User: The target is a DUF2790 domain-containing protein from Pseudomonas: MKTLKAILAISMFTVSSFAMSAGFDKDPGRLIEENQRAMEAYAAELGKPAPKVEKYRYGMELDVVKVISVTRKAKVCGVVPARMTFLDSKGELQTVEYQTVGGGCPRG

The starting nanobody, numbered sequentially, is: EVQLVESGGGLVQAGGSLRLSCVASGITVGHNPLAWYRQPPGNERDWVATILFDLISYADSVKGRFTVSRDNAKNTLYLQMNSLEPEDTATYYCWDLENDIWGQGTLVTVSS

Here is the predicted structure of the unmutated complex.
Amino acid sequence: MKTLKAILAISMFTVSSFAMSAGFDKDPGRLIEENQRAMEAYAAELGKPAPKVEKYRYGMELDVVKVISVTRKAKVCGVVPARMTFLDSKGELQTVEYQTVGGGCPRG
Amino acid sequence: EVQLVESGGGLVQAGGSLRLSCVASGITVGHNPLAWYRQPPGNERDWVATILFDLISYADSVKGRFTVSRDNAKNTLYLQMNSLEPEDTATYYCWDLENDIWGQGTLVTVSS
Repeated sequence: MKTLKAILAISMFTVSSFAMSAGFDKDPGRLIEENQRAMEAYAAELGKPAPKVEKYRYGMELDVVKVISVTRKAKVCGVVPARMTFLDSKGELQTVEYQTVGGGCPRG
Repeated sequence: EVQLVESGGGLVQAGGSLRLSCVASGITVGHNPLAWYRQPPGNERDWVATILFDLISYADSVKGRFTVSRDNAKNTLYLQMNSLEPEDTATYYCWDLENDIWGQGTLVTVSS
């Protein structure tokens, strides 16, 4: 009978620990999902529908009275999605989704 | 690191004009949503304006009098303030919304 199970169990723990280390701030899609859930919860607290998300277009008009939230900048070098949620002059929540440059670019 | 430095404040008579500057380092102006806020003496910070790309929004109290612009070559955000009123007296701050970084502010005093 061979005693290989103890060696495999140690390897499994190492693999599991490695798989759990994925950074949330390096995943722009998860940052968008996190913001969406937070804004849905915020809207529910106010008794309002979740904000409608519109994509930024050059020349669009925004009626911003108060900024509620902006997504954290993803630590990725390149173009990433971001969202800004705001109250308009009618007291309604709105979200614009735009492209920005992530925070992961080296400077030297 | 990220740093924002406001300047251009001073004493001005009612009806006058002033241009504030916010010089950025550690970010590129035009890539981040930026805002102007002001804090009147003894009061909380009030929103003045927000810029996101070509989208500029103003508080009702300043619409038609204040204009936001930027100069990407100088990495600078501007606030042009015209037709100033004594109620515009405040310390003016710029804010990088994504990094949550504020400048140290510049004082504007409008005399009647």

Expert: Nothing here is measured: all structures and effects on binding are model predictions.

User: The first step swaps the binder's Asn32 to His in CDR1. The starting design has no reliable pose, so its contacts are unknown. Does this compromise predicted binding?

Expert: No, predicted binding matches the start, which remains the running best. The pose is still uncertain.

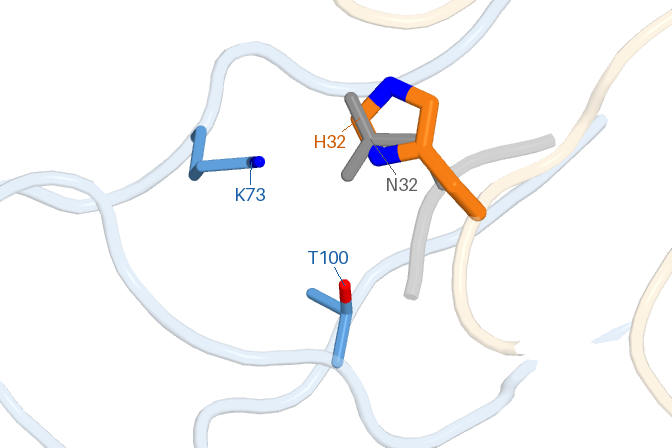
Asn32 to His near target Lys73 and Thr100, with the old side chain gray, the new orange and target residues blue. Throughout, dashed lines are the polar contacts of just the one model drawn; a bond that most other predictions lack is treated as absent in the text.

User: Is modelled binding preserved with Gly26 to Ala and Asn32 to Leu in CDR1, plus Thr50 to Ala and Asp54 to Leu in CDR2?

Expert: No, it's predicted to be reduced. These swaps make the loops more hydrophobic without settling a pose.

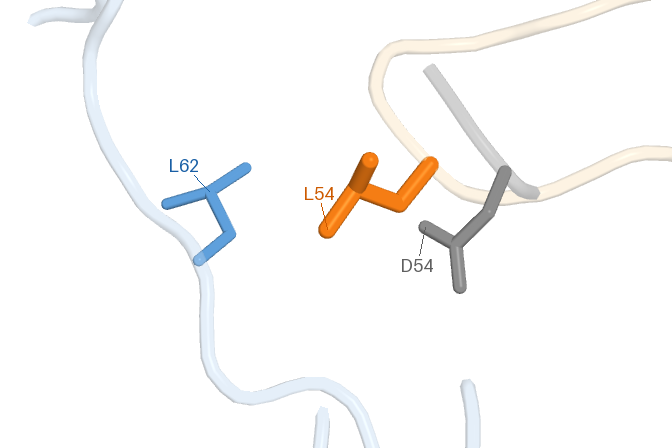
Asp54 to Leu near target Leu62.

User: Are Asn32 to Phe, Thr50 to Ala, Asp54 to Thr and, in CDR3, Leu97 to Ile together a gain or a loss?

Expert: A predicted loss. With no dependable contacts, no single swap can be blamed.

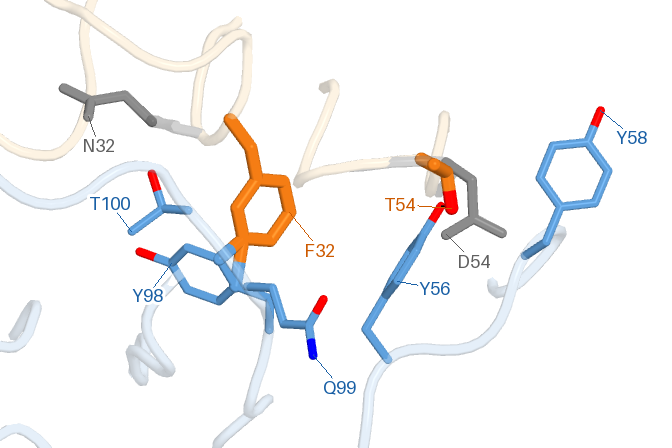
Asp54 to Thr and Asn32 to Phe, with target Tyr56, Tyr58 and Tyr98.

User: Would a variant with Pro33 to Val, Leu52 to Ala, Asp54 to Gly and Ser57 to Asn be predicted to bind less well?

Expert: Yes, according to the model. Losing proline and adding glycine could loosen the loops, though no pose confirms that.

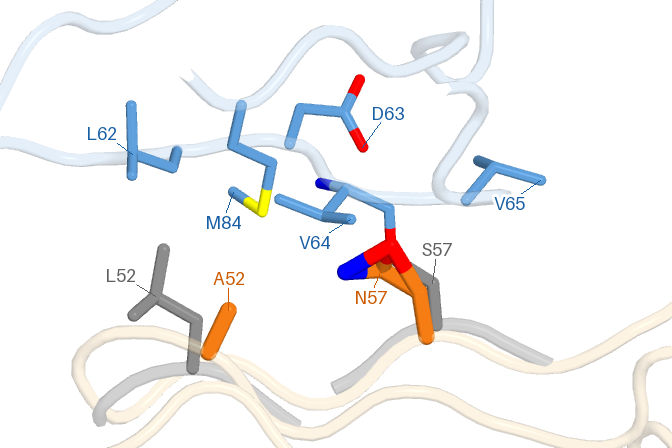
Ser57 to Asn and Leu52 to Ala, with target Leu62, Val64 and Met84.

User: Do Gly26 to Trp, Ile27 to Asp, Ser57 to Val and Glu98 to Leu compromise computed binding?

Expert: Yes, predicted binding falls. The placement stays unresolved, and so does the cause.

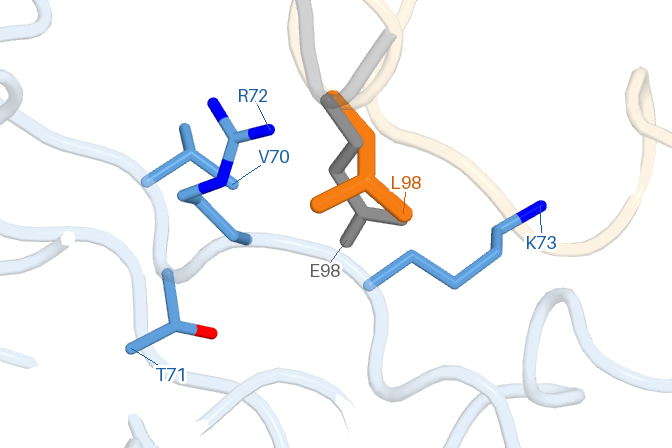
Glu98 to Leu near target Val70 and Lys73.

User: Is predicted binding preserved with Leu52 to Ala alone?

Expert: No, it's expected to drop. There is still no trustworthy pose, but this lone swap suggests that nonpolar bulk at 52 is useful.

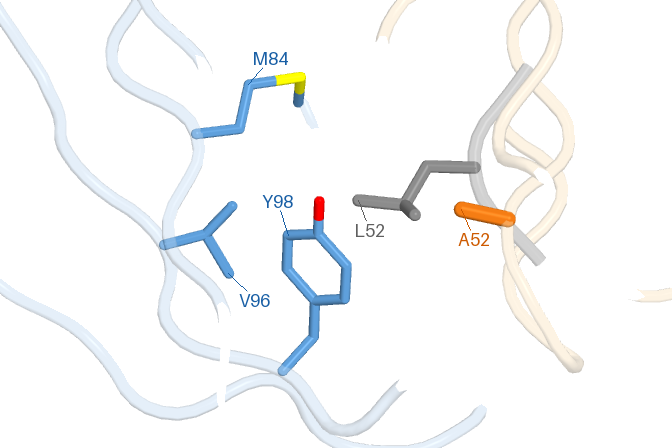
Leu52 to Ala, with target Met84, Val96 and Tyr98.

User: Is Leu55 to Phe with Leu97 to Asp a gain or a loss?

Expert: A computed loss, again without a settled pose. Charging a hydrophobic position may be costly, but the swaps can't be separated.

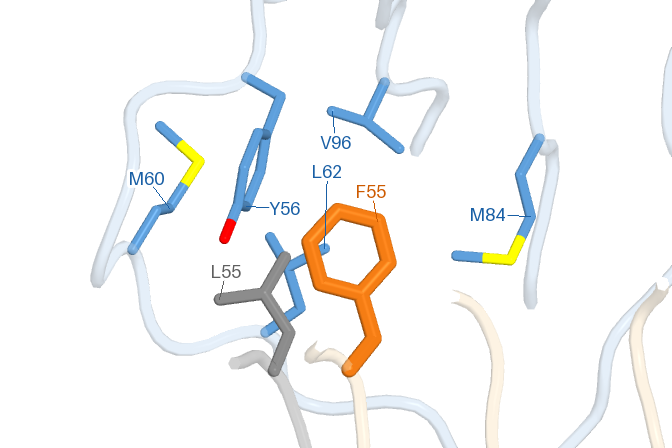
Leu55 to Phe, with target Tyr56, Leu62 and Met84.

User: Would the Asn99 to Ser variant, changed in CDR3, be expected to bind less well?

Expert: No, it's predicted to bind better and becomes the running best. Ser99 makes no lasting contact with the target, so any effect is probably indirect, perhaps through loop shape.

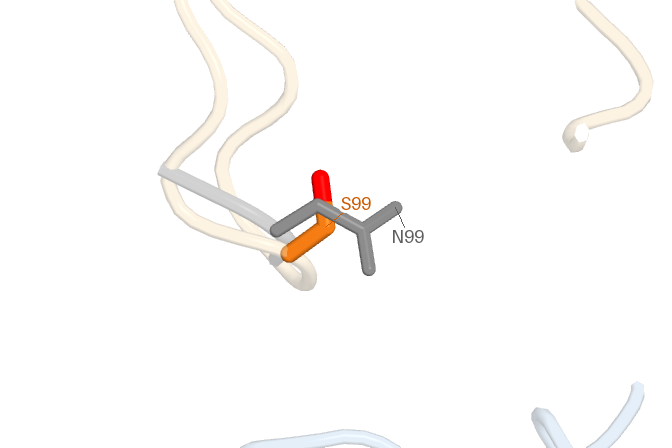
Asn99 to Ser, with no target residue close enough to draw.

User: Next come Asn32 to Glu, Thr50 to Leu, Leu52 to Phe and Ile56 to Thr. In the running best, Asn32 grazes the target's Lys73 and Thr100, Thr50 rests on its Met84, Leu52 meets its Tyr98, and Ile56 brushes its Leu62. Does this step compromise modelled binding?

Expert: No, it's a large predicted improvement, and all four swaps carry forward. Glu32 forms a salt bridge with the target's Lys73. Leu50 reaches the target's Val64, Val67 and Met84, while Phe52 covers its Leu62, Met84, Val96 and Tyr98. Thr56 has no steady partner. The binder's Pro33 gains packing against target Val70 and Met84, although its Trp47, Asp54 and Leu55 each lose a contact.

Larger nonpolar side chains on a hydrophobic strand surface, plus a charge pair, plausibly explain the gain, but no swap can take sole credit.

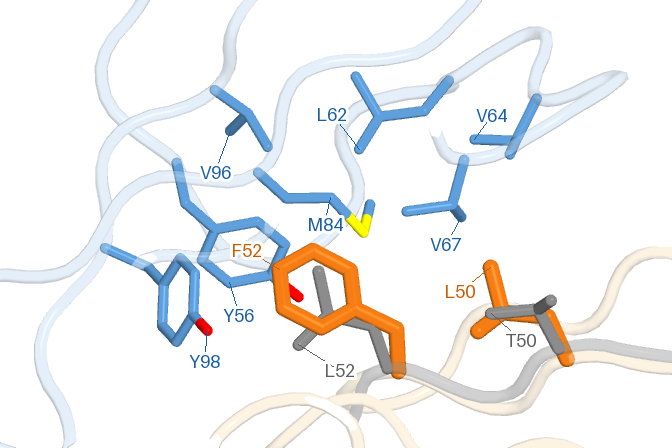
Leu52 to Phe and Thr50 to Leu, with target Leu62, Val64, Val67, Met84, Val96 and Tyr98.

User: Consider Phe53 to Glu, Asp54 to Trp, Leu97 to Met and Glu98 to Val. Phe53 lies against target Tyr56 and Tyr98, Asp54 hydrogen-bonds to that Tyr56, and Leu97 contacts target Val67 and Val70. Glu98 packs against target Val70, holds Lys73 through a salt bridge and a backbone hydrogen bond, and hydrogen-bonds to target Tyr98 and Thr100. Is computed binding preserved?

Expert: No, predicted binding drops sharply and the pose becomes unreliable. Valine can't reproduce Glu98's polar side-chain bonds, and Glu53 puts a charge where an aromatic ring sat. Either could be responsible, as could the other swaps.

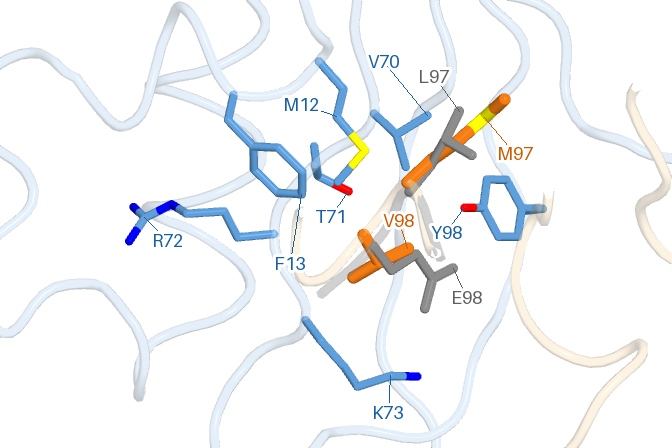
Glu98 to Val and Leu97 to Met, with target Val70, Lys73 and Tyr98.

User: Is Pro33 to Arg with Phe52 to Met a gain or a loss? Pro33 sits on target Val70, Met84 and Tyr98, and Phe52 covers the adjoining hydrophobic patch.

Expert: A large predicted loss, with no clear pose left. Long, charged arginine probably fits this nonpolar surface poorly, and methionine lacks the ring's broad face.

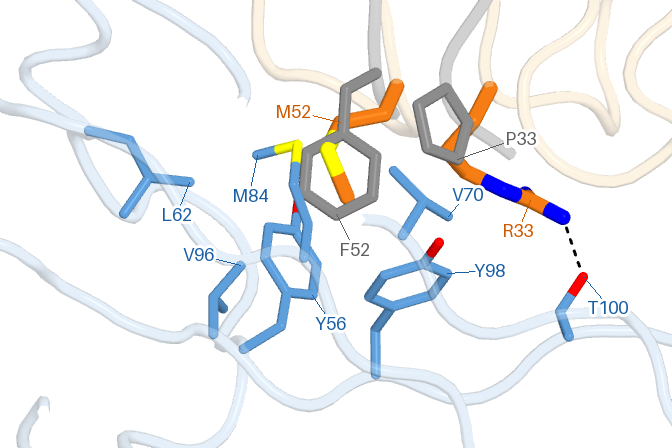
Phe52 to Met and Pro33 to Arg, with target Val70, Met84 and Tyr98.

User: Would a variant with only Phe52 to Pro, replacing the ring on that patch, be predicted to bind less well?

Expert: Yes, far less well in the model, which no longer places the binder reliably. Proline likely can't span the patch and may distort CDR2. Like the earlier alanine, it points to a need for bulk here.

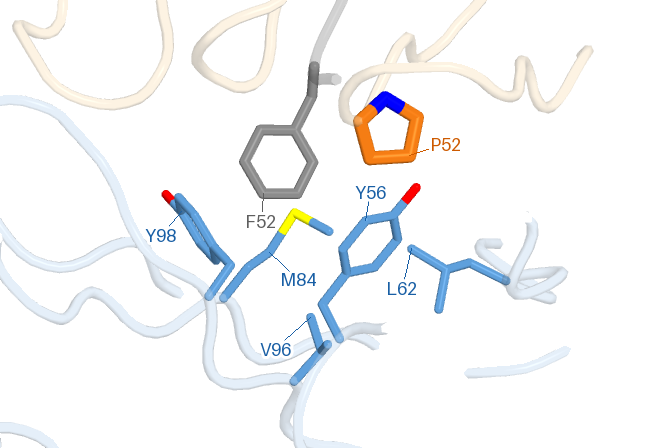
Phe52 to Pro, with target Leu62, Met84, Val96 and Tyr98.

User: Do Pro33 to Val and Asp100 to Val compromise modelled binding? Pro33 has its three nonpolar contacts, while Asp100 has no steady partner.

Expert: Yes, severely, by prediction. Val33 only skims target Met84 and Tyr98, and Val100 makes no stable contact. New contacts from the binder's His31 and Phe52 don't compensate. Proline's compact, rigid ring may fit best, though the swap at 100 could also matter.

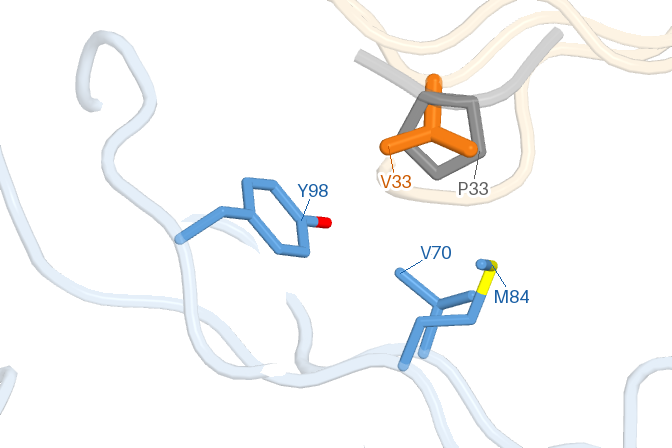
Pro33 to Val, with target Val70, Met84 and Tyr98.

User: Is computed binding preserved with His31 to Asn and Ser57 to Lys? His31 has no steady contact, and Ser57 hydrogen-bonds to the backbone of target Val64.

Expert: Preserved and greatly improved, the model predicts, making this the running best. Asn31 makes no lasting contact, and Lys57 just brushes target Leu62 and Val64. The pose shifts: the binder's Thr28 gains a backbone hydrogen bond to target Lys73, while its Leu50 leaves Val64 and its Leu55 leaves Leu62. The new seating may help, but these contacts don't explain so large a gain.

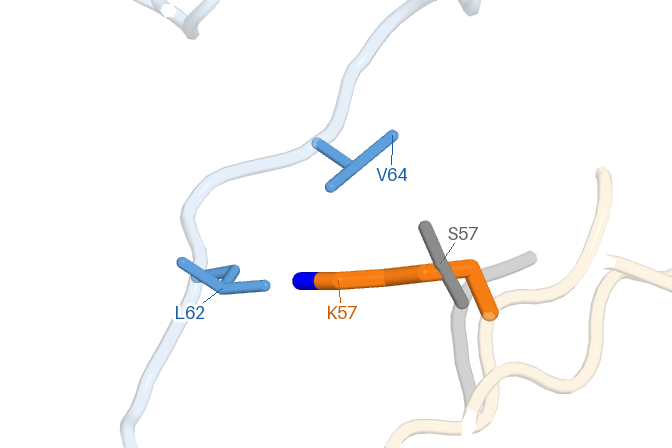
Ser57 to Lys, with target Leu62 and Val64.

User: Is Glu32 to Asp with Lys57 to Ser a gain or a loss? Glu32 pairs with target Lys73, and Lys57 has only those light touches.

Expert: A large computed loss. Asp32 keeps the salt bridge and Ser57 regains its hydrogen bond, but the pose moves. The binder loses Thr28's bond to Lys73 and Pro33's packing on Met84, and Leu55 trades target Val64 for Leu62. The shorter acid may pull CDR1 out of place, or reverting 57 may undo the previous shift.

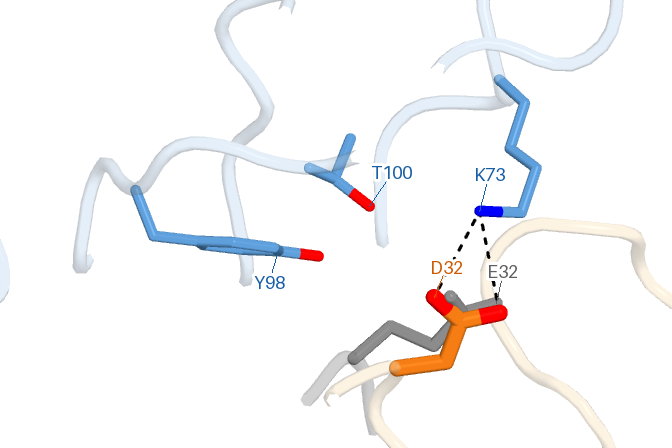
Glu32 to Asp, with target Lys73, Tyr98 and Thr100.

User: Would a variant with Glu32 to Asn, Pro33 to Ile, Phe52 to Pro and Thr56 to Ile be expected to bind less well? The first three supply the salt bridge and central packing, with Phe52 now also reaching target Tyr56. The binder's Thr56 has no steady contact.

Expert: Yes, predicted binding is far weaker, and no dependable pose remains. Proline at 52 was already damaging alone, and losing Glu32's charge and Pro33's ring may add to that.

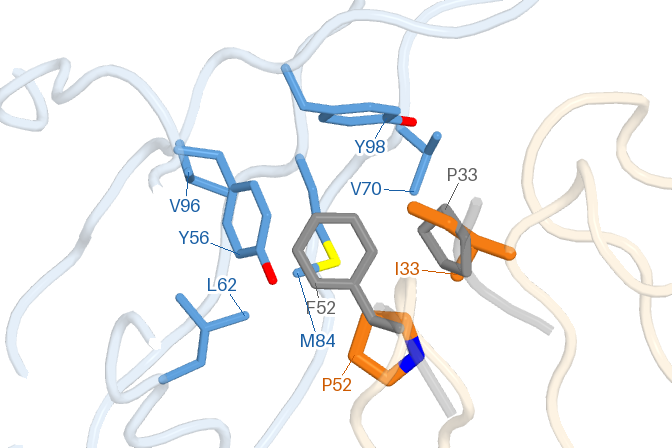
Phe52 to Pro and Pro33 to Ile, with target Tyr56, Val70, Met84 and Tyr98.

User: Do Asp54 to Val and Leu55 to Met compromise modelled binding? Asp54 grazes target Tyr56, Tyr58 and Gly59, and Leu55 rests on target Val64.

Expert: No, predicted binding matches the running best, which stays unchanged. Val54 packs against target Tyr58, and Met55 keeps the Val64 contact, suggesting some tolerance at this edge.

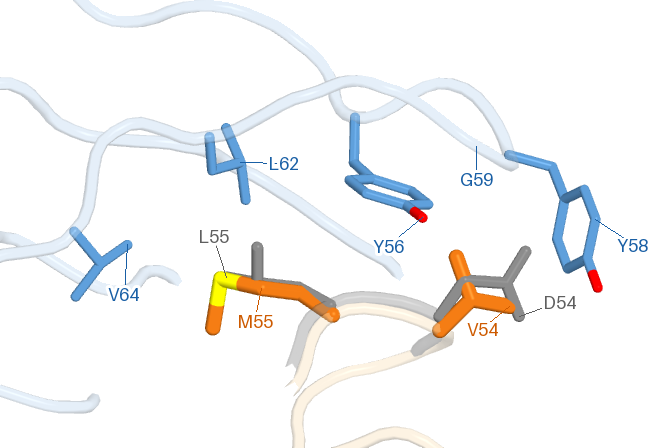
Asp54 to Val and Leu55 to Met, with target Tyr58 and Val64.

User: Which design is best overall, and what does this target want?

Expert: The best carries Asn31, Glu32, Leu50, Phe52, Thr56, Lys57 and Ser99. It has a confidently modelled interface and far better predicted binding than the start: EVQLVESGGGLVQAGGSLRLSCVASGITVGNEPLAWYRQPPGNERDWVALIFFDLTKYADSVKGRFTVSRDNAKNTLYLQMNSLEPEDTATYYCWDLESDIWGQGTLVTVSS

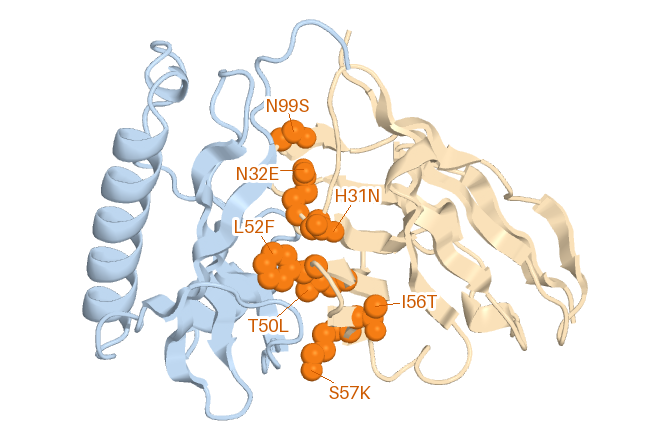
The final complex, with the target pale blue, the binder pale orange and side chains that differ from the start as orange spheres.

The predictions favor nonpolar cover for the target's hydrophobic strands and neighboring loops. On the binder, that means a large aromatic at 52 over target Tyr56, Leu62, Met84, Val96 and Tyr98, with Phe53 alongside. It also means compact Pro33 against target Val70, Met84 and Tyr98, and Leu97 on its Val67 and Val70.

They also favor two glutamates, at binder positions 32 and 98, pairing with target Lys73, which the backbones of Thr28 and Glu98 hold too. Ser99 and the Asn31 and Lys57 pair appear to help indirectly, while 54 and 55 accept valine and methionine.

The clearest thing to avoid is alanine or proline at 52. On the weaker evidence of combined swaps, the predictions also disfavor replacing Pro33, putting charges on the hydrophobic surface, and shortening or neutralizing the glutamates.